Researcher: The target is the bacterial ATP-dependent Clp protease adapter protein ClpS: MSTEQPAVTVRPAVSFAVASDEELERPYRVIVQNDDVTPMDFVVIVLRVFFGLDLARAEQVMLTAHYEGRALVTVLPLQEAQERVYQAHHAAREAGYPLTFYLEPDEQ

The starting binder is a nanobody, numbered sequentially along its chain: EVQLVESGGGLVQPGRSLTLSCAASGFISSINIMGWYRQAPGKQRELVAAIMPRPTIHADSVKGRFTISRDNAKNSIYLQMNSLRPEDTALYYCAAISFRSYKWYWGQGTQVTVSS

Folding the sequences together gives this model.
């Protein structure tokens, strides 16, 4: 039976050698997952610093994630999204929190 | 607490360069992120660049033109601003953020004016 761990956090798993330049420019939705550990104030810091949201927008996203389980943070080109998510995860883990973001193609 | 003092603002012509400095003092061991924000008249304060021990962040509007750097020995960060444009005119604030207290610390700001 395969025990491959699904990505709970979005890793910067797509290396330059794997993703084409065209794919790296395609828009991706950055999604934040709710967890019961990360303080709401910390989530707001991460959203403002790493994703450039203003205070009101960051609070709206944080509350949406809290009450609905997940929230759309923003849409970014894949390469930038991977970089921003990597930075956000790094900050969260240094602070001791399991805060998690993941990416999905923006196929609207 | 933490005190932040910006310097280096001024009036410059478009296309020129300027370096901003921010010196931090006080209980700086609690600080996890430092960065630069700017606020033009009638606009909201917006992130320009931020720095952690490893990753740096720059706003899209300044990528390739502005570079943030840090001198840990001086507890200072810098913003090198190249190819300045009139839309870069703003009051520039140094910021510091503690993950432990969730506090944001701000300097008083230094004015950058880009005018032909």
């Amino acid at each position: 039976m395969s025990t491959e761990q699904p990505a709970v956090t979005v890793r910067p798993a797509v290396s330059f050698a794997v993703a084409s330049d065209e794919e790296l420019e395609r828009p991706y939705r950055v999604i934040v997952q709710n967890d019961d550990v990360t303080p709401m104030d910390f989530v707001v810091i991460v959203l403002r610093v790493f994703f450039g949201l203003d205070l009101a927008r960051a609070e709206q996203v944080m509350l949406t994630a809290h009450y609905e389980g997940r929230a759309l943070v923003t849409v970014l080109p894949l390469q930038e999204a991977q970089e921003r998510v990597y930075q956000a995860h790094h900050a969260a883990r240094e602070a001791g929190y399991p805060l998690t973001f993941y990416l999905e193609p923006d196929e609207q | 607490e933490v005190q932040l003092v910006e310097s280096g603002g001024g009036l410059v012509q478009p296309g020129r360069s300027l370096t901003l400095s921010c010196a931090a003092s006080g209980f700086i061991s609690s600080i996890n992120i430092m960065g630069w924000y700017r606020q033009a008249p009638g606009k909201q304060r917006e992130l320009v660049a931020a720095i952690m021990p490893r990753p740096t962040i720059h706003a899209d509007s300044v990528k390739g033109r502005f570079t943030i750097s840090r001198d840990n020995a001086k507890n200072s960060i810098y913003l090198q601003m190249n190819s300045l444009r009139p839309e870069d005119t703003a009051l520039y604030y140094c910021a510091a953020i503690s993950f432990r207290s969730y506090k944001w610390y701000w300097g008083q700001g230094t004015q950058v004016t880009v005018s032909s």

Modeller: Every structure here is a computed model of binder and target together, and every binding outcome is a prediction from those models, not a measurement.

Researcher: Does the I57->H variant bind ClpS less or more avidly than the starting nanobody, our template?

Modeller: Far less avidly, by prediction. I57, in CDR2, rests against the target's F50 and Q87, whereas the histidine variant has no reliably modelled position on ClpS. A polar ring is probably a poor substitute for hydrocarbon beside F50.

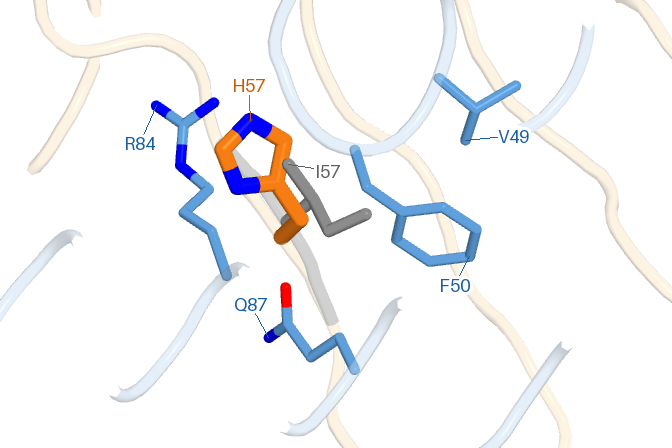
I57->H overlaid on the template's pose, with the old side chain gray, the new one orange and target V49, F50, R84 and Q87 blue. Only one of the repeated predictions is pictured each time, with dashes for its possible hydrogen bonds; the description keeps to bonds found in a majority of the models.

Researcher: Suppose I33->Y is introduced into CDR1. What happens to binding?

Modeller: It is predicted to weaken. I33 lies against the target's V49 and F50, a nonpolar patch on a helix. With tyrosine the binding mode becomes uncertain, perhaps because the larger, hydroxyl-tipped ring does not fit there.

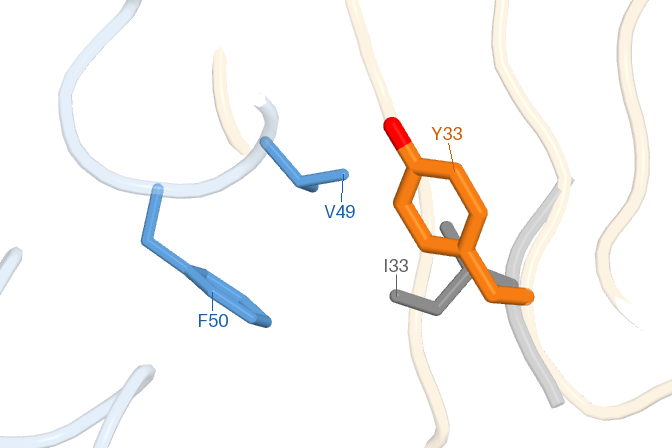
I33->Y overlaid on the template's pose, beside target V49 and F50.

Researcher: Is the F99->I variant a poorer binder than the template?

Modeller: Yes, a poorer one in the prediction. F99, in CDR3, contacts the target's F42, A91 and A95, and the variant cannot be placed with confidence. Isoleucine is still hydrophobic, but may lack the reach and flat face needed to span those helical residues.

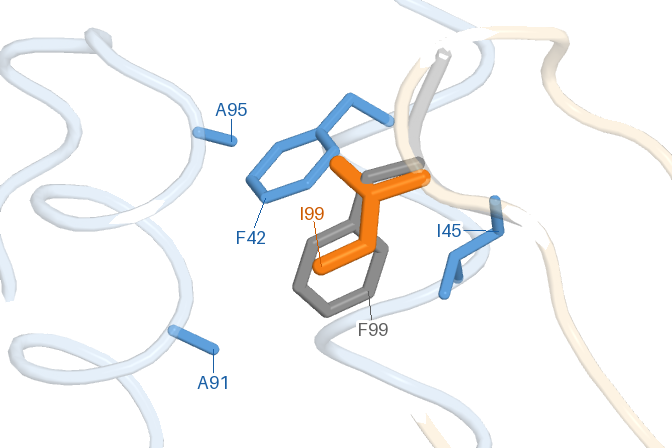
F99->I overlaid on the template's pose, among target F42, I45, A91 and A95.

Researcher: Does I57->L make binding less or more avid?

Modeller: The predicted binding is about the same. Leucine keeps this CDR2 position's contacts with target F50 and Q87 and adds one with R84, to no clear benefit. Nonpolar character seems to matter more here than where the side chain branches. The template keeps I57.

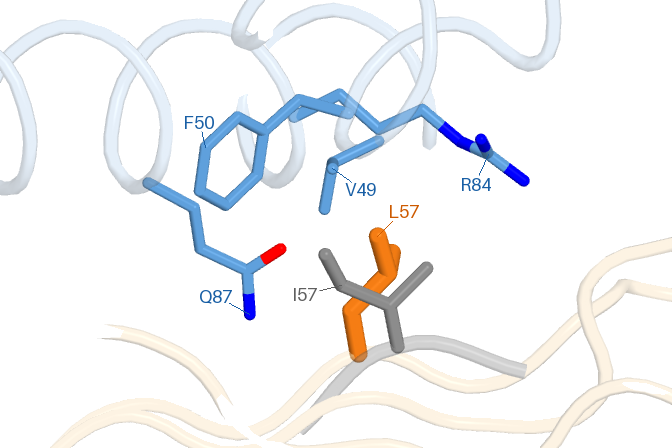
I57->L with target V49, F50, R84 and Q87.

Researcher: What would F99->L do to binding?

Modeller: It is predicted to weaken. Where phenylalanine lies against target F42, A91 and A95, leucine leaves the arrangement of the complex in doubt. Like isoleucine, it is smaller and has no ring, so it may fill that space less well.

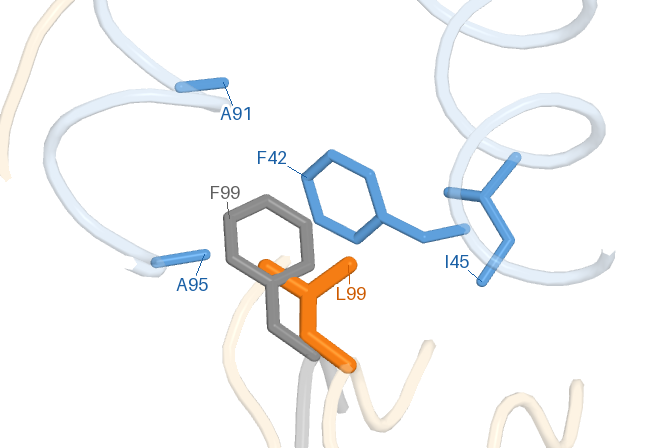
F99->L with target F42, I45, A91 and A95.

Researcher: Does M52->S, in CDR2, give a poorer binder than the template?

Modeller: Yes, weaker binding is expected. M52 reaches both F50 and A91 on the target, while the serine variant yields no dependable model of the complex. A short, polar side chain probably cannot cover that nonpolar surface.

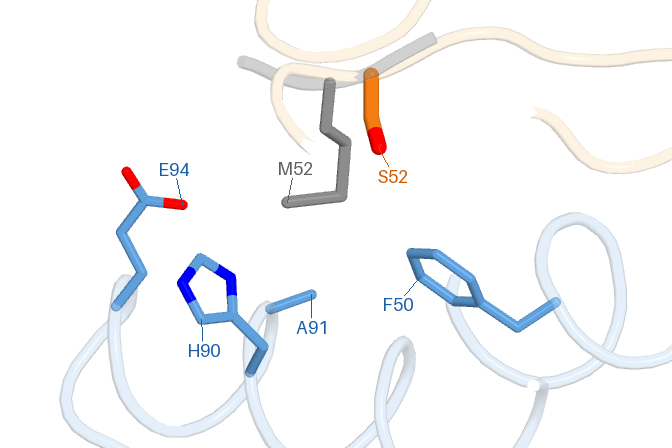
M52->S with target F50, H90, A91 and E94.

Researcher: Does the I57->K variant bind less or more avidly?

Modeller: Less avidly, by prediction, and its placement is uncertain. Lysine would bring a charge to where isoleucine meets target F50 and Q87. Together with histidine and leucine, this suggests a preference for a nonpolar, aliphatic side chain.

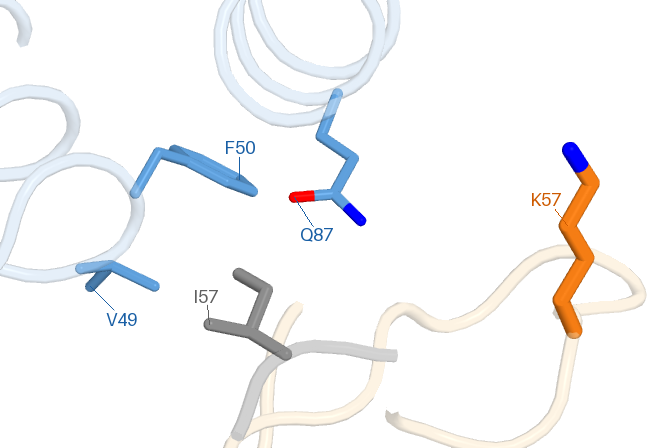
I57->K overlaid on the template's pose, near target V49, F50 and Q87.

Researcher: Suppose CDR3 carries F99->M. How does binding respond?

Modeller: It weakens greatly, according to the prediction. No trustworthy pose shows whether methionine takes over the contacts with target F42, A91 and A95. Its flexible chain may be a poor stand-in for a rigid aromatic ring.

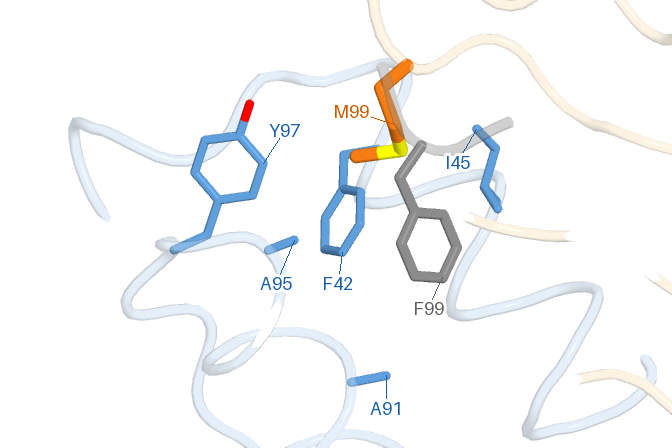
F99->M with target F42, I45, A91, A95 and Y97.

Researcher: Is the S98->N variant a poorer binder than the template?

Modeller: Yes, it is expected to be poorer. S98, in CDR3, only grazes the target's I45, yet the asparagine variant has no well-defined binding mode. So marginal a contact does not explain the loss.

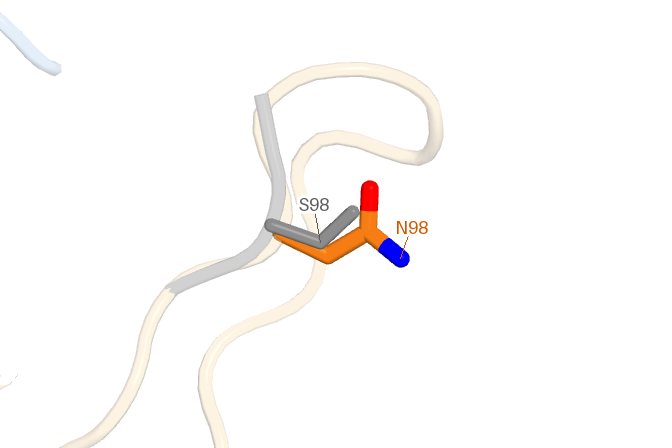
S98->N, with no target residue close enough to be drawn.

Researcher: With S98->M, is binding less or more avid?

Modeller: The computed binding is less avid, again without a reliable pose. A polar and a nonpolar replacement both do worse, and both are larger than serine. Since S98 hardly meets the target, its small size may matter for the shape of CDR3.

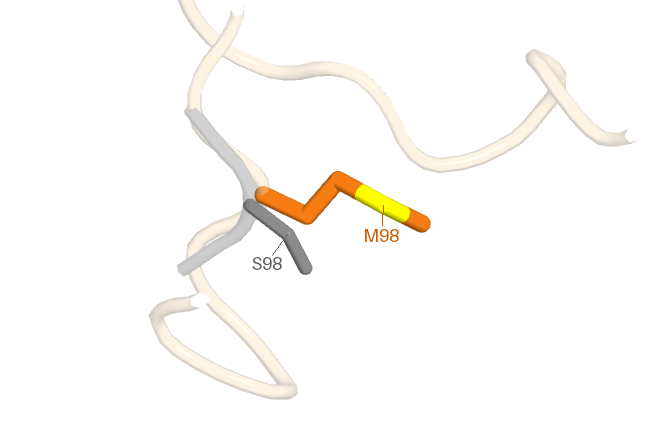
S98->M overlaid on the template's pose, with no target residue near enough to show.

Researcher: What happens if H58->G is introduced into CDR2?

Modeller: Binding changes little, as modelled. Histidine brushes target R84, and glycine brushes Q87 instead. Elsewhere, binder M52 gains a contact with target E94, while binder Y102 loses its hydrogen bond to target Y97. The histidine side chain seems to contribute little, but it stays in the template.

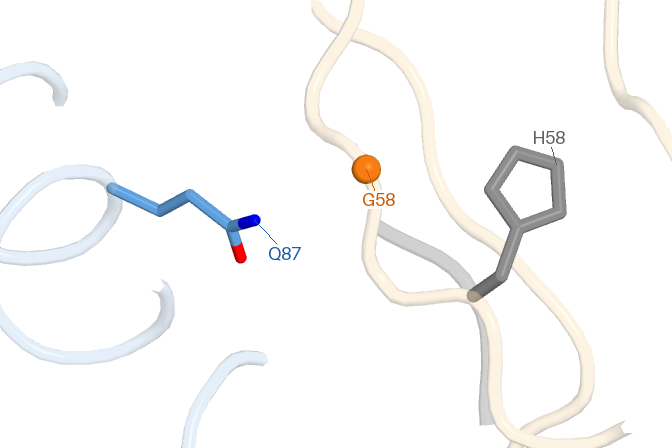
H58->G near target Q87, with the old binder overlaid on the new pose.

Researcher: Does I97->L, in CDR3, make a poorer binder?

Modeller: Yes, predicted binding weakens. Binder I97 sits against target I45, and with leucine the complex is no longer modelled confidently. The two side chains are isomers, so shape is the likely issue: isoleucine's branch next to the backbone may suit the packing or the local conformation.

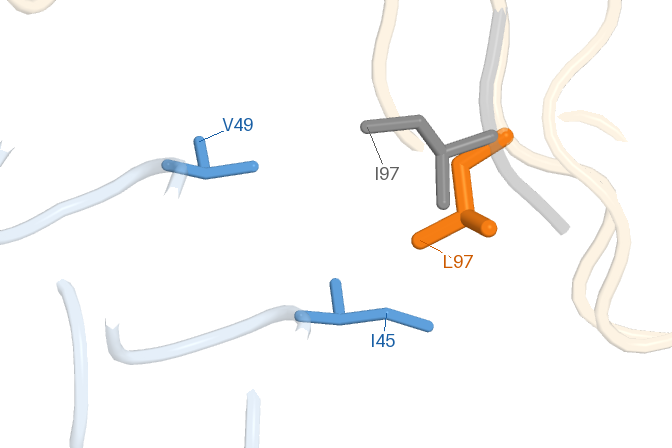
I97->L overlaid on the template's pose, beside target I45 and V49.

Researcher: Does the Y102->I variant bind less or more avidly than the template?

Modeller: More avidly, by prediction, and it becomes the template. In CDR3, Y102 contacts target P39, D41, F42 and I45 and hydrogen-bonds to Y97. Isoleucine keeps only P39, D41 and F42, while the binder's framework Q44 gains a contact with target D54. The hydrogen bond appears dispensable, and a more compact side chain may let the nanobody settle more favorably.

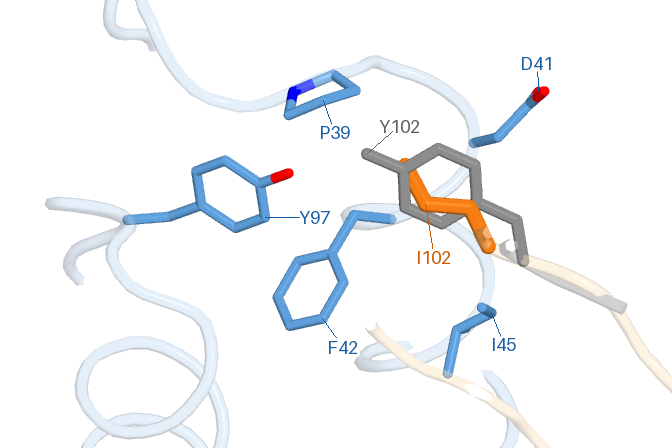
Y102->I with target P39, D41, F42, I45 and Y97.

Researcher: Suppose A50->W goes into this new template. What becomes of binding?

Modeller: It weakens in the prediction. A50, in CDR2, just skims target V49, whereas tryptophan presses against V49 and F50. However, binder I33 loses its own contact with V49, so the bulky ring may displace a useful neighbor. Binder K63 also moves away from the like-charged target R84, without rescuing the variant.

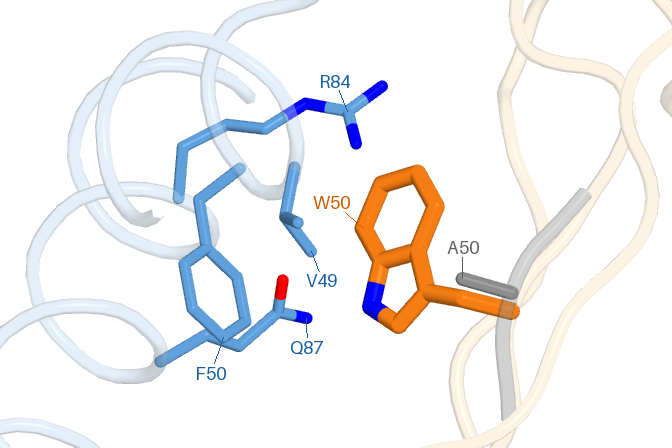
A50->W with target V49, F50, R84 and Q87.

Researcher: Is the R54->W variant a poorer binder?

Modeller: No, it is predicted to be about equivalent. Neither arginine nor tryptophan at this CDR2 position makes a consistent contact with ClpS, so the added hydrophobic surface presumably has nothing to bury itself against. The template is unchanged.

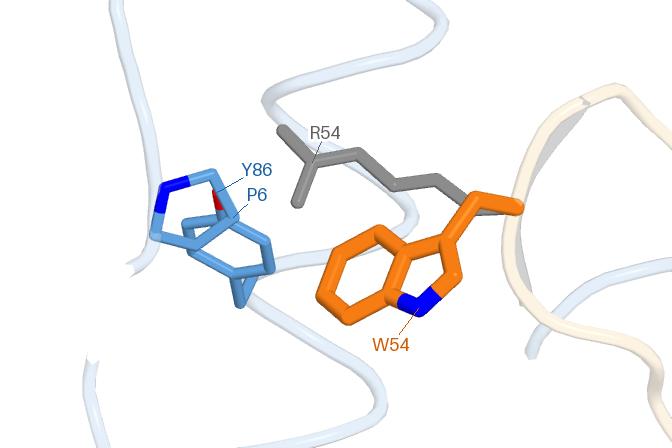
R54->W with target P6 and Y86.

Researcher: Does the N32->E variant bind less or more avidly than the template?

Modeller: Less avidly, as computed. N32, in CDR1, lightly touches target E94, and glutamate holds no lasting contact with the target. Repulsion between two negative side chains is a plausible cause.

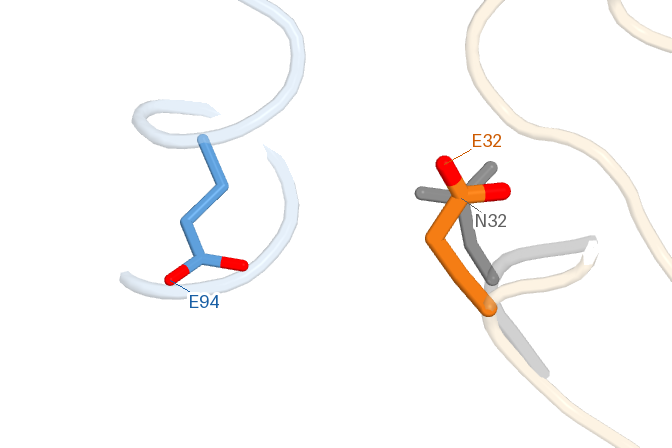
N32->E beside target E94.

Researcher: What would F99->V do to binding?

Modeller: A large loss is predicted, and the variant's position on ClpS is unresolved. Valine is probably too short to replace the ring against target F42, A91 and A95. Isoleucine, leucine and methionine also do worse, so hydrophobicity alone seems insufficient here.

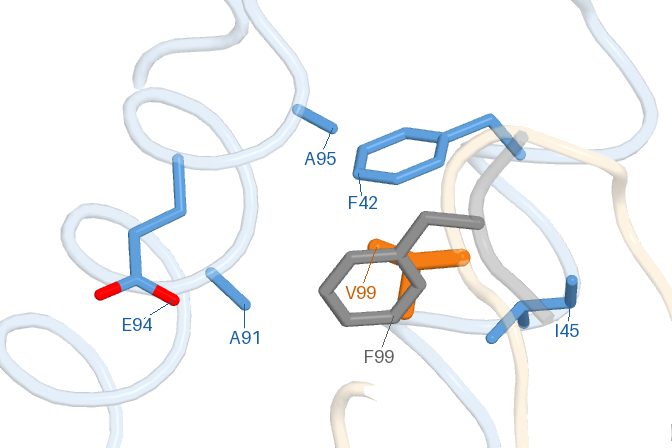
F99->V with target F42, I45, A91, E94 and A95.

Researcher: Does P55->I, in CDR2, give a poorer binder than the template?

Modeller: No, a far better one is predicted, and this variant becomes the template. Proline and isoleucine both contact target Q87, and the gains appear in the binder's framework: L47 meets target V49, while D60 and K63 form salt bridges with target R84 and E80, respectively. Removing proline's backbone constraint may let the loop and nearby framework sit better on the target's helices.

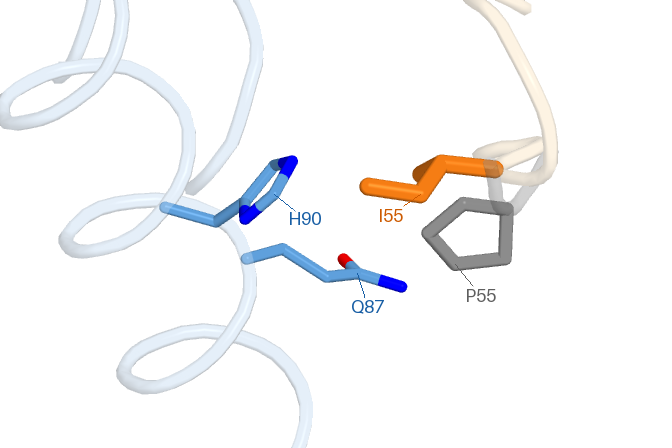
P55->I with target Q87 and H90.

Researcher: Does the R54->G variant bind less or more avidly than that template?

Modeller: More avidly, in the prediction, and the substitution is carried forward. Neither residue touches ClpS consistently, so contacts do not explain the gain. Tryptophan also removes the charge, with little effect on the earlier template, which hints that glycine's backbone freedom is what helps CDR2.

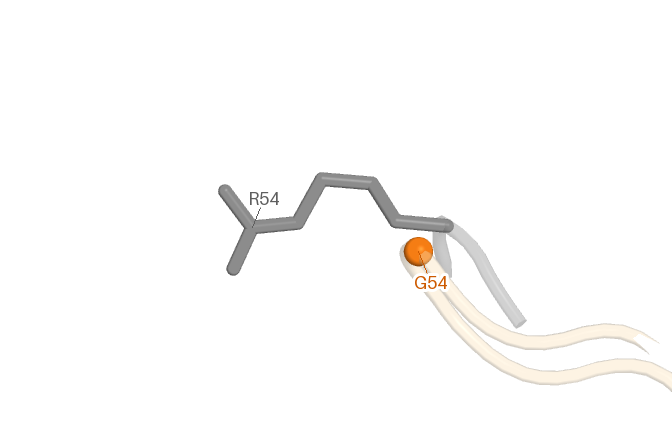
R54->G, with no target residue close enough to appear.

Researcher: Which design ranks best overall?

Modeller: The one with Y102->I + P55->I + R54->G, which has a confidently modelled interface and is predicted to bind far better than the start: EVQLVESGGGLVQPGRSLTLSCAASGFISSINIMGWYRQAPGKQRELVAAIMPGITIHADSVKGRFTISRDNAKNSIYLQMNSLRPEDTALYYCAAISFRSIKWYWGQGTQVTVSS

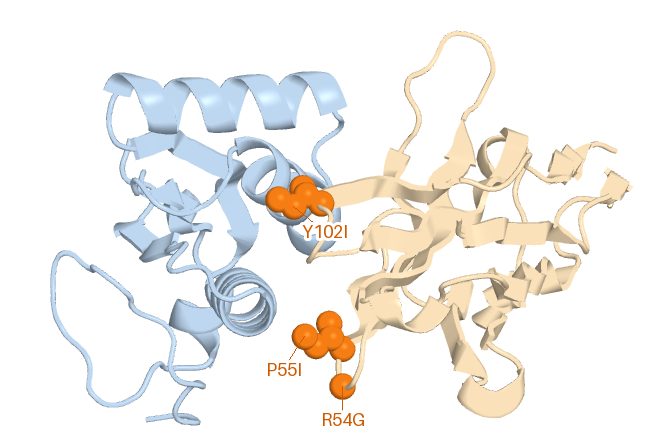
The whole final complex, with the target pale blue, the binder pale orange and the side chains that differ from the start as orange spheres.

Researcher: What does ClpS want from a binder?

Modeller: The predictions favor closely fitted nonpolar side chains across its helices. In CDR3, that means the aromatic F99 against target F42, A91 and A95, I97 against I45, and a compact I102 against P39, D41 and F42. Binder W104 contacts target I45 and R48, though no variant tests it. The target's V49 and F50 patch is covered by binder I33, L47, M52 and I57, with leucine about as good at 57.

In CDR2, they favor glycine at 54 and isoleucine at 55, which meets target Q87 and H90 in the final model. The framework charges are a less certain guide: that model places binder D60 near target E80 and binder K63 near target R84, both like-charged pairs, so the salt bridges should not be relied on.

The predictions disfavor replacing the ring at binder position 99 with a nonaromatic chain, putting polar residues at 52 or 57, using leucine at 97, adding bulk at 33, 50 or 98, and placing a negative charge at 32, beside target E94.